Student: What is the target, and where does the binder sit?

Tutor: It is a GreA/GreB transcription elongation factor C-terminal domain-containing protein from Pseudomonadota. The site combines two helical stretches, a strand residue and the C-terminal loop.

Student: The target sequence is: MNVLSPTNAVRTLNELDHVRIAKLVDAGDAAHAQVQSLLDNADLLAPAEMPADVVTMRSRVRVAELTGADPREIVLSYPAEADAAQGHVSVLSPVGTGLLGMKAGEVAEWTLPDGRAAALRVQAVVFQPEASGDYLR

The starting 64-residue minibinder is: MKKLNKKEYIQTKKDYKYYKEEFKDYSEYVKRKGATAPDEFILEQFKSLLFELKELMKNYEKNQ

Computed backbone of the complex, before any changes:
Amino acid sequence: MNVLSPTNAVRTLNELDHVRIAKLVDAGDAAHAQVQSLLDNADLLAPAEMPADVVTMRSRVRVAELTGADPREIVLSYPAEADAAQGHVSVLSPVGTGLLGMKAGEVAEWTLPDGRAAALRVQAVVFQPEASGDYLR
Amino acid sequence: MKKLNKKEYIQTKKDYKYYKEEFKDYSEYVKRKGATAPDEFILEQFKSLLFELKELMKNYEKNQ
């Protein structure tokens, strides 16, 4: 069985987020392999072209288990802004890399530090900077 | 035009430096791939922001 396309759709990133995240990731660093793969493979749009239902940097996103249980909101953040107590999740974390570029209704998947698979459904993009006209945030 | 206090001025200087570097990086990226009209719109947003930040700093510095 060839598993070239897991359950996730192709990710869409805005070009500014792509530039910013690329500066944080060292080529060949195994710790950043998943985010590097995301950067290499995503569809790229200008910030003003981003669909409003795509998770972008600094978006507030409602997520839940696949069954719909345990809904919660997170904010996808750059590492310097991360704050787990406030639900601000670093894009370089497995969860953050799994969420960036996903569309509402899709399932984000990632690998936990112990190697187990994890998943969350993106229920809604509650706030997206681009949809508010904040293209440079 | 808003007048800055000292704390806001310090933050505005940091923001100006940050967005100026981001404008440079984004401009190089867009030029390399071939700028589209949506890309040029974003470049103009950067220019407008940088102009505003510079004017705020000039106003503060003038009044010191």
């Amino acid at each position: 069985m060839n598993v070239l396309s897991p359950t996730n759709a192709v990710r869409t990133l805005n070009e500014l987020d792509h530039v910013r995240i690329a500066k944080l990731v060292d080529a060949g660093d195994a710790a950043h392999a998943q985010v590097q793969s995301l950067l290499d493979n995503a569809d790229l749009l200008a910030p003003a072209e981003m669909p409003a239902d795509v998770v972008t940097m600094r978006s507030r996103v409602r997520v839940a288990e696949l069954t719909g249980a345990d809904p919660r909101e997170i904010v996808l953040s750059y590492p310097a802004e991360a704050d787990a107590a406030q639900g601000h999740v670093s894009v370089l974390s497995p969860v953050g890399t799994g969420l960036l570029g996903m569309k509402a209704g899709e399932v984000a998947e990632w690998t936990l530090p112990d190697g187990r698979a994890a998943a969350l459904r993106v229920q809604a993009v509650v706030f997206q900077p681009e949809a508010s006209g904040d293209y440079l945030r | 035009m808003k007048k800055l206090n000292k704390k806001e001025y310090i933050q505005t200087k940091k923001d100006y430096k940050y967005y100026k570097e981001e404008f440079k990086d984004y401009s190089e990226y867009v030029k390399r791939k071939g700028a589209t009209a949506p890309d040029e719109f974003i470049l103009e947003q950067f220019k407008s922001l940088l102009f505003e930040l510079k004017e705020l700093m000039k106003n503060y510095e003038k009044n010191q």

How are the candidates judged?

Tutor: Each is compared with the template, the best design so far. All structures and binding effects are computed estimates, untested by experiment.

Student: If S48→I is the only replacement, does binding stay the same?

Tutor: No, predicted binding falls sharply. Binder S48, in helix 2, has no steady target contact, so contacts don't explain why this candidate lacks a reliable pose.

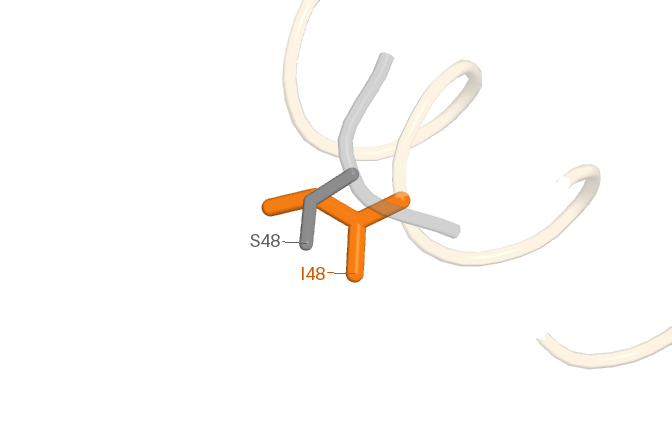
S48→I, with the old side chain gray and the new one orange; target residues, blue in close-ups, are too distant to appear here. Throughout, dashed lines are the polar contacts of just the one model drawn; the text counts only contacts that most of the models share.

Student: Does Y29→N make a better or a worse binder?

Tutor: A far worse one, by prediction, with no dependable placement. Binder Y29, in helix 1, rests against target E15 and V19, and small, polar asparagine probably covers them poorly.

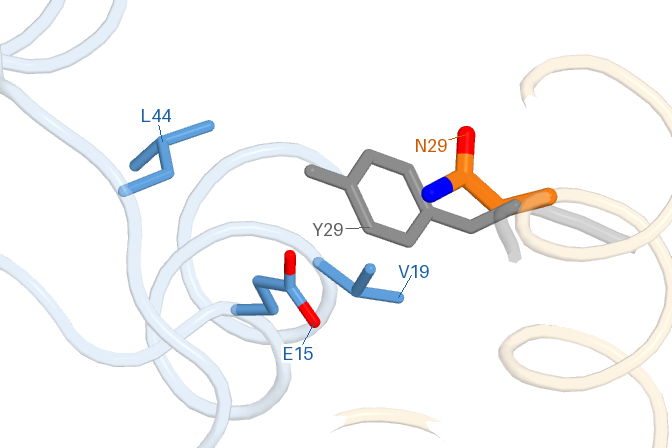
Y29→N laid onto the template's pose, with target E15, V19 and L44.

Student: Would binding be better or worse after K33→V?

Tutor: Much worse in the model, and the pose becomes uncertain. Binder K33 forms a salt bridge with target E15. Valine cannot, perhaps leaving that acid uncompensated near binder D39.

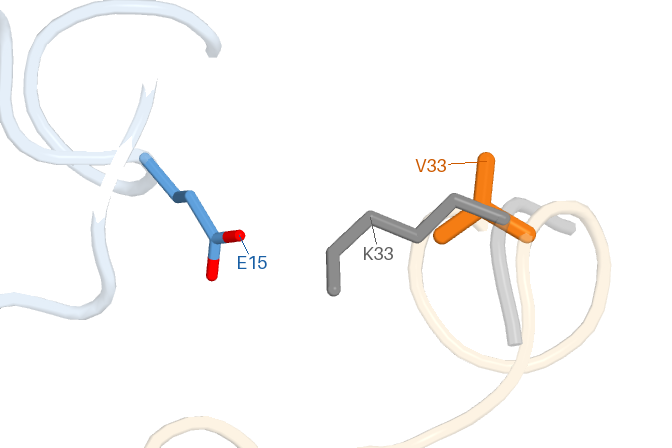
K33→V laid onto the template's pose, with target E15.

Student: Rate E22→D for its effect on binding.

Tutor: Beneficial, the prediction says, and this becomes the template. The shorter acid keeps the salt bridge to target R20 but stops packing against it, while binder Y18 gains that contact. Aspartate may hold the arginine in a more favorable position.

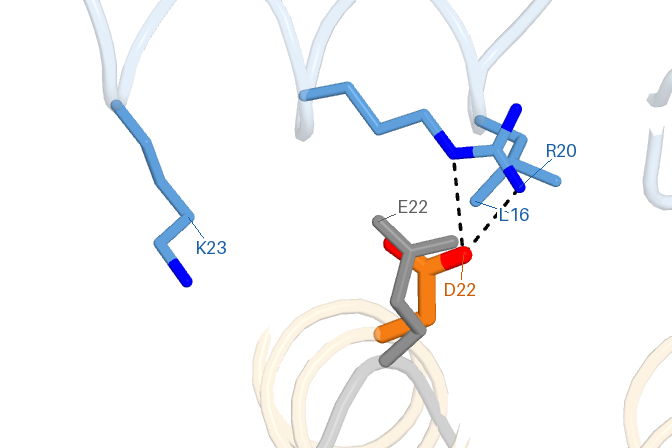
E22→D beside target L16, R20 and K23.

Student: What happens when the binder carries I42→R?

Tutor: Predicted binding deteriorates greatly, with no trustworthy pose. Binder I42, in helix 2, lies against target P47 and Y135, whose rings probably suit a hydrophobic branch better than a long, charged chain.

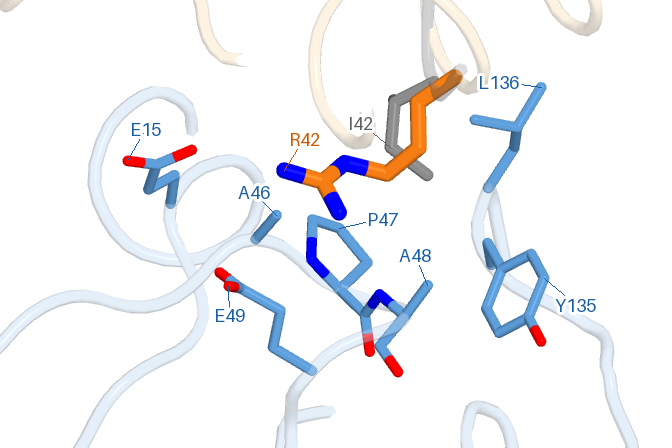
I42→R laid onto the template's pose, with target residues including P47, Y135 and L136.

Student: With Y29→V as the only difference, would binding remain the same?

Tutor: Yes, it is expected to stay about level, so the template stands. Valine gives up tyrosine's hydrogen bond to target E15 and its packing against E15 and L44, but still touches V19. That nonpolar contact may be enough.

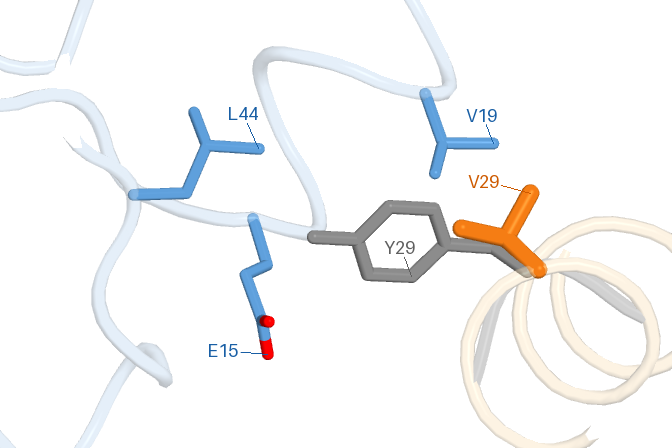
Y29→V beside target E15, V19 and L44.

Student: Do K33→N and F46→W together make a better or a worse binder?

Tutor: A far worse one, computationally, with no convincing placement. Asparagine removes a charge paired with target E15, and tryptophan may crowd target L16 and L136, where binder F46 sits. Neither can be blamed alone.

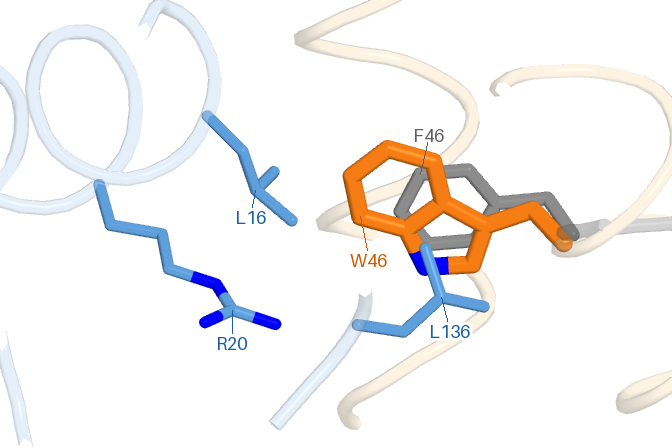
F46→W laid onto the template's pose, with target L16, R20 and L136.

Student: Is binding better or worse after just F46→M?

Tutor: Worse, as modelled. Methionine still reaches target L16 and L136, but binder Y19 loses contact with L136. The flat, rigid phenyl ring may organize this hydrophobic cluster better than a flexible chain.

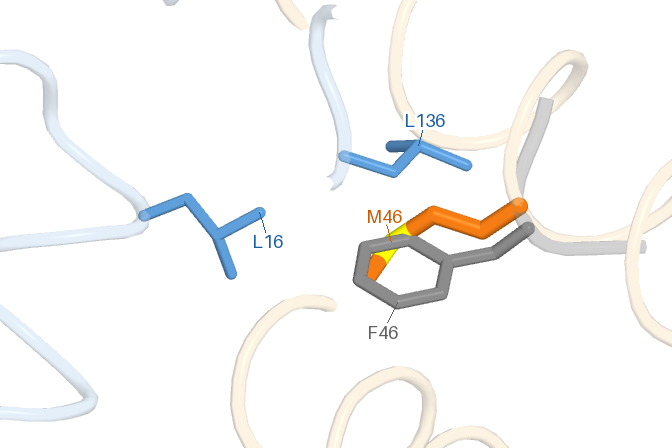
F46→M beside target L16 and L136.

Student: How do you rate Y29→F?

Tutor: Beneficial, by prediction, and it is carried forward. Removing the hydroxyl costs the hydrogen bond to target E15, yet the ring still covers target E15, V19 and L44 and now meets H18. Nonpolar coverage seems to matter more than that bond.

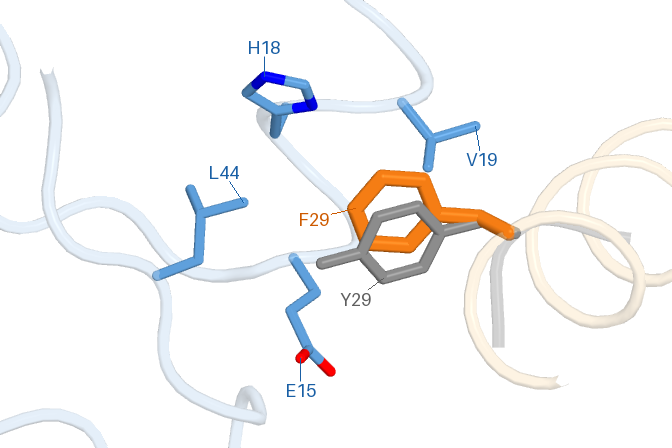
Y29→F beside target E15, H18, V19 and L44.

Student: What happens to binding with F41→L?

Tutor: It is predicted to stay level, and the template keeps F41. That helix 2 ring lies against target A48 and Y135, which leucine only grazes. Binder Q45 gains contact with Y135, possibly compensating.

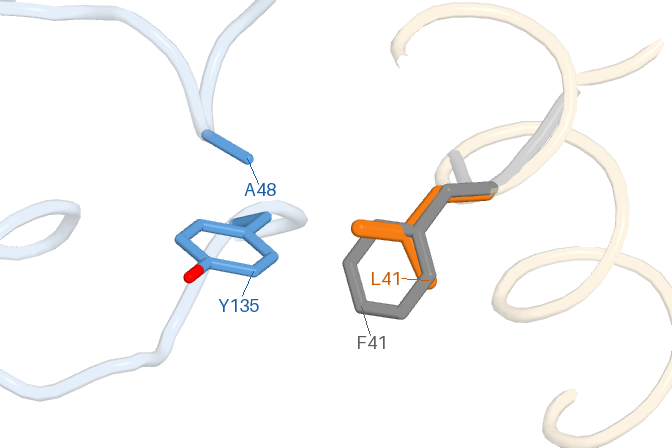
F41→L beside target A48 and Y135.

Student: If only D25→T is introduced, does binding remain the same?

Tutor: Yes, roughly, in the model, so D25 stays. Threonine still touches target K23 from helix 1 but loses the salt bridge, suggesting this charge pair is dispensable.

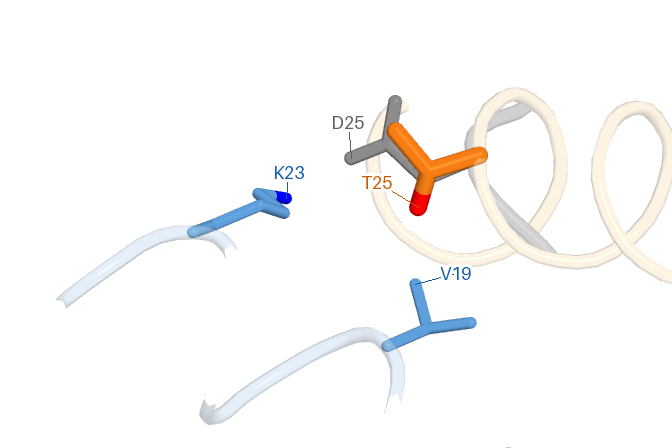
D25→T beside target V19 and K23.

Student: Do Y18→Q and D39→R give a better or a worse binder?

Tutor: A better one, by prediction, and both enter the template. Binder D39 sits near the like-charged target E15, whereas R39 packs against it and forms a salt bridge, while binder K33 loses its own. Q18 gives up tyrosine's hydrogen bond and packing with target R20. Turning repulsion into attraction is a plausible explanation, but neither replacement is isolated.

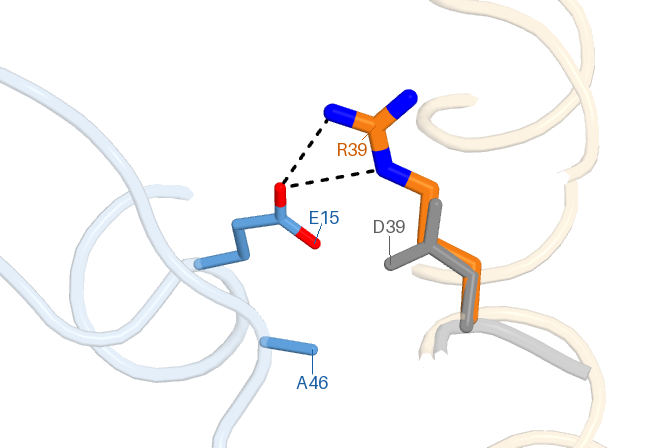
D39→R beside target E15 and A46.

Student: Would it bind better or worse after D25→W?

Tutor: Worse, the model suggests. Tryptophan keeps contact with target V19 and K23, but K23 loses its salt bridges to both binder D25 and E21. Since threonine is tolerated, the bulk or the second lost bridge may be responsible.

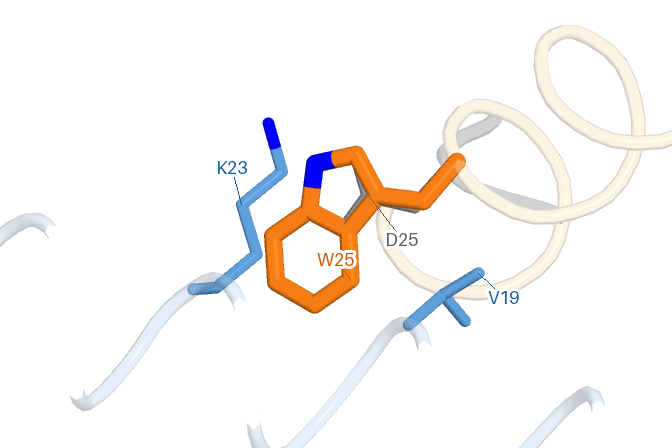
D25→W beside target V19 and K23.

Student: Rate E40→L as a replacement.

Tutor: Most likely neutral for predicted binding, and it is not kept. Neither side chain at this helix 2 position touches the target consistently.

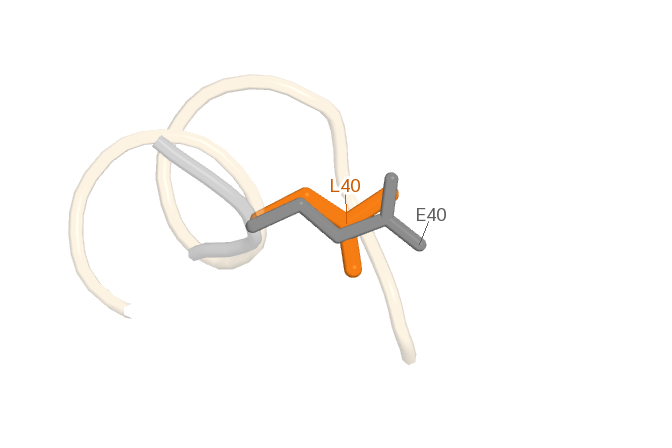
E40→L, with no target residue near enough to draw.

Student: What happens with D22→Q and F46→I together?

Tutor: Binding is expected to deteriorate. Glutamine trades the salt bridge with target R20 for a hydrogen bond and also touches target L16. Binder I46 keeps target L136 but loses L16, which binder I42 now contacts. The lost charge, the lost ring or both could matter.

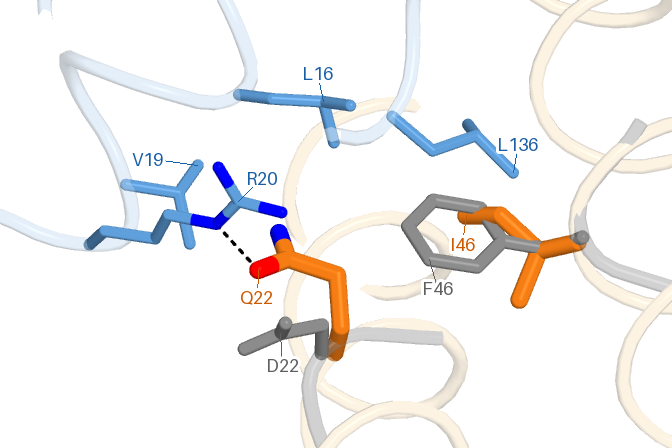
D22→Q and F46→I beside target L16, V19, R20 and L136.

Student: If F29→Y and I42→V are the only differences, is binding unchanged?

Tutor: No, it is predicted to decrease. Tyrosine regains the hydrogen bond to target E15 but loses L44. Valine keeps target P47 but loses Y135, and binder F41 leaves target A48. Tyrosine already ranks below phenylalanine here, so valine's share is unclear.

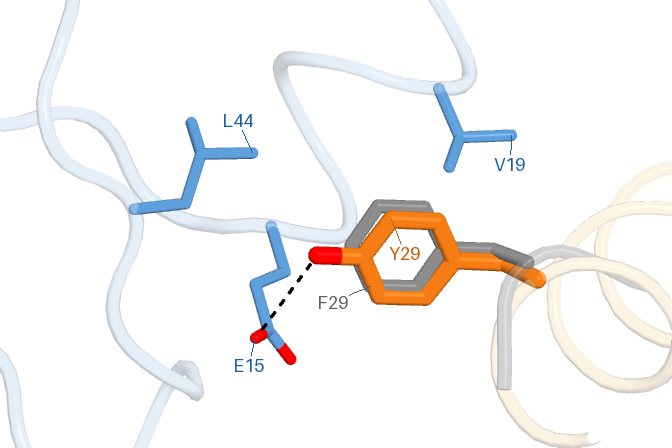
F29→Y beside target E15, V19 and L44.

Student: Which design ranks best overall?

Tutor: The one carrying Y18→Q, E22→D, Y29→F and D39→R. Its predicted binding is far better than the start's, and its interface is modelled with confidence.

Its sequence is: MKKLNKKEYIQTKKDYKQYKEDFKDYSEFVKRKGATAPREFILEQFKSLLFELKELMKNYEKNQ

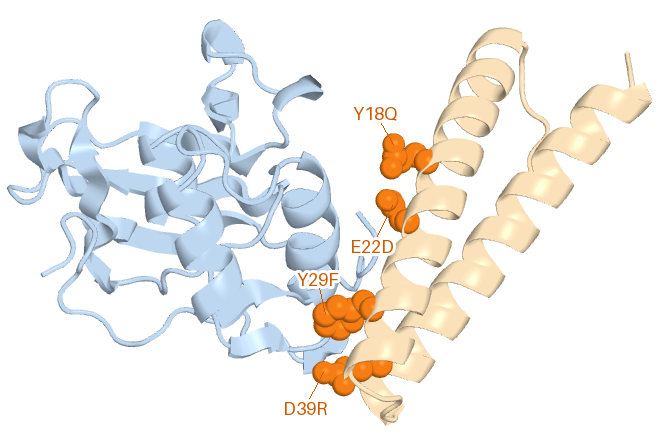
The final complex, with the target pale blue, the binder pale orange and side chains differing from the start as orange spheres.

Student: What does this target want from a binder?

Tutor: The predictions favor hydrophobic packing bordered by complementary charges. Binder F46 spans target L16 and L136, with binder Y19, Q45 and L49 also around L136. Binder I42 meets target P47 and Y135, and binder Y26 touches target L16 and hydrogen-bonds to E15. Phenylalanine fares best of the residues tried at binder positions 46 and 29, the latter covering target V19 and L44. For charges, they favor aspartate at binder position 22 facing target R20, and a positive partner for target E15, supplied in the best design by R39.

They disfavor asparagine at binder position 29, arginine at 42, methionine at 46, tryptophan at 25 and isoleucine at 48, as well as removing K33 while position 39 is acidic. Threonine at 25, valine at 29 and leucine at 40 or 41 appear tolerated, without predicted gain.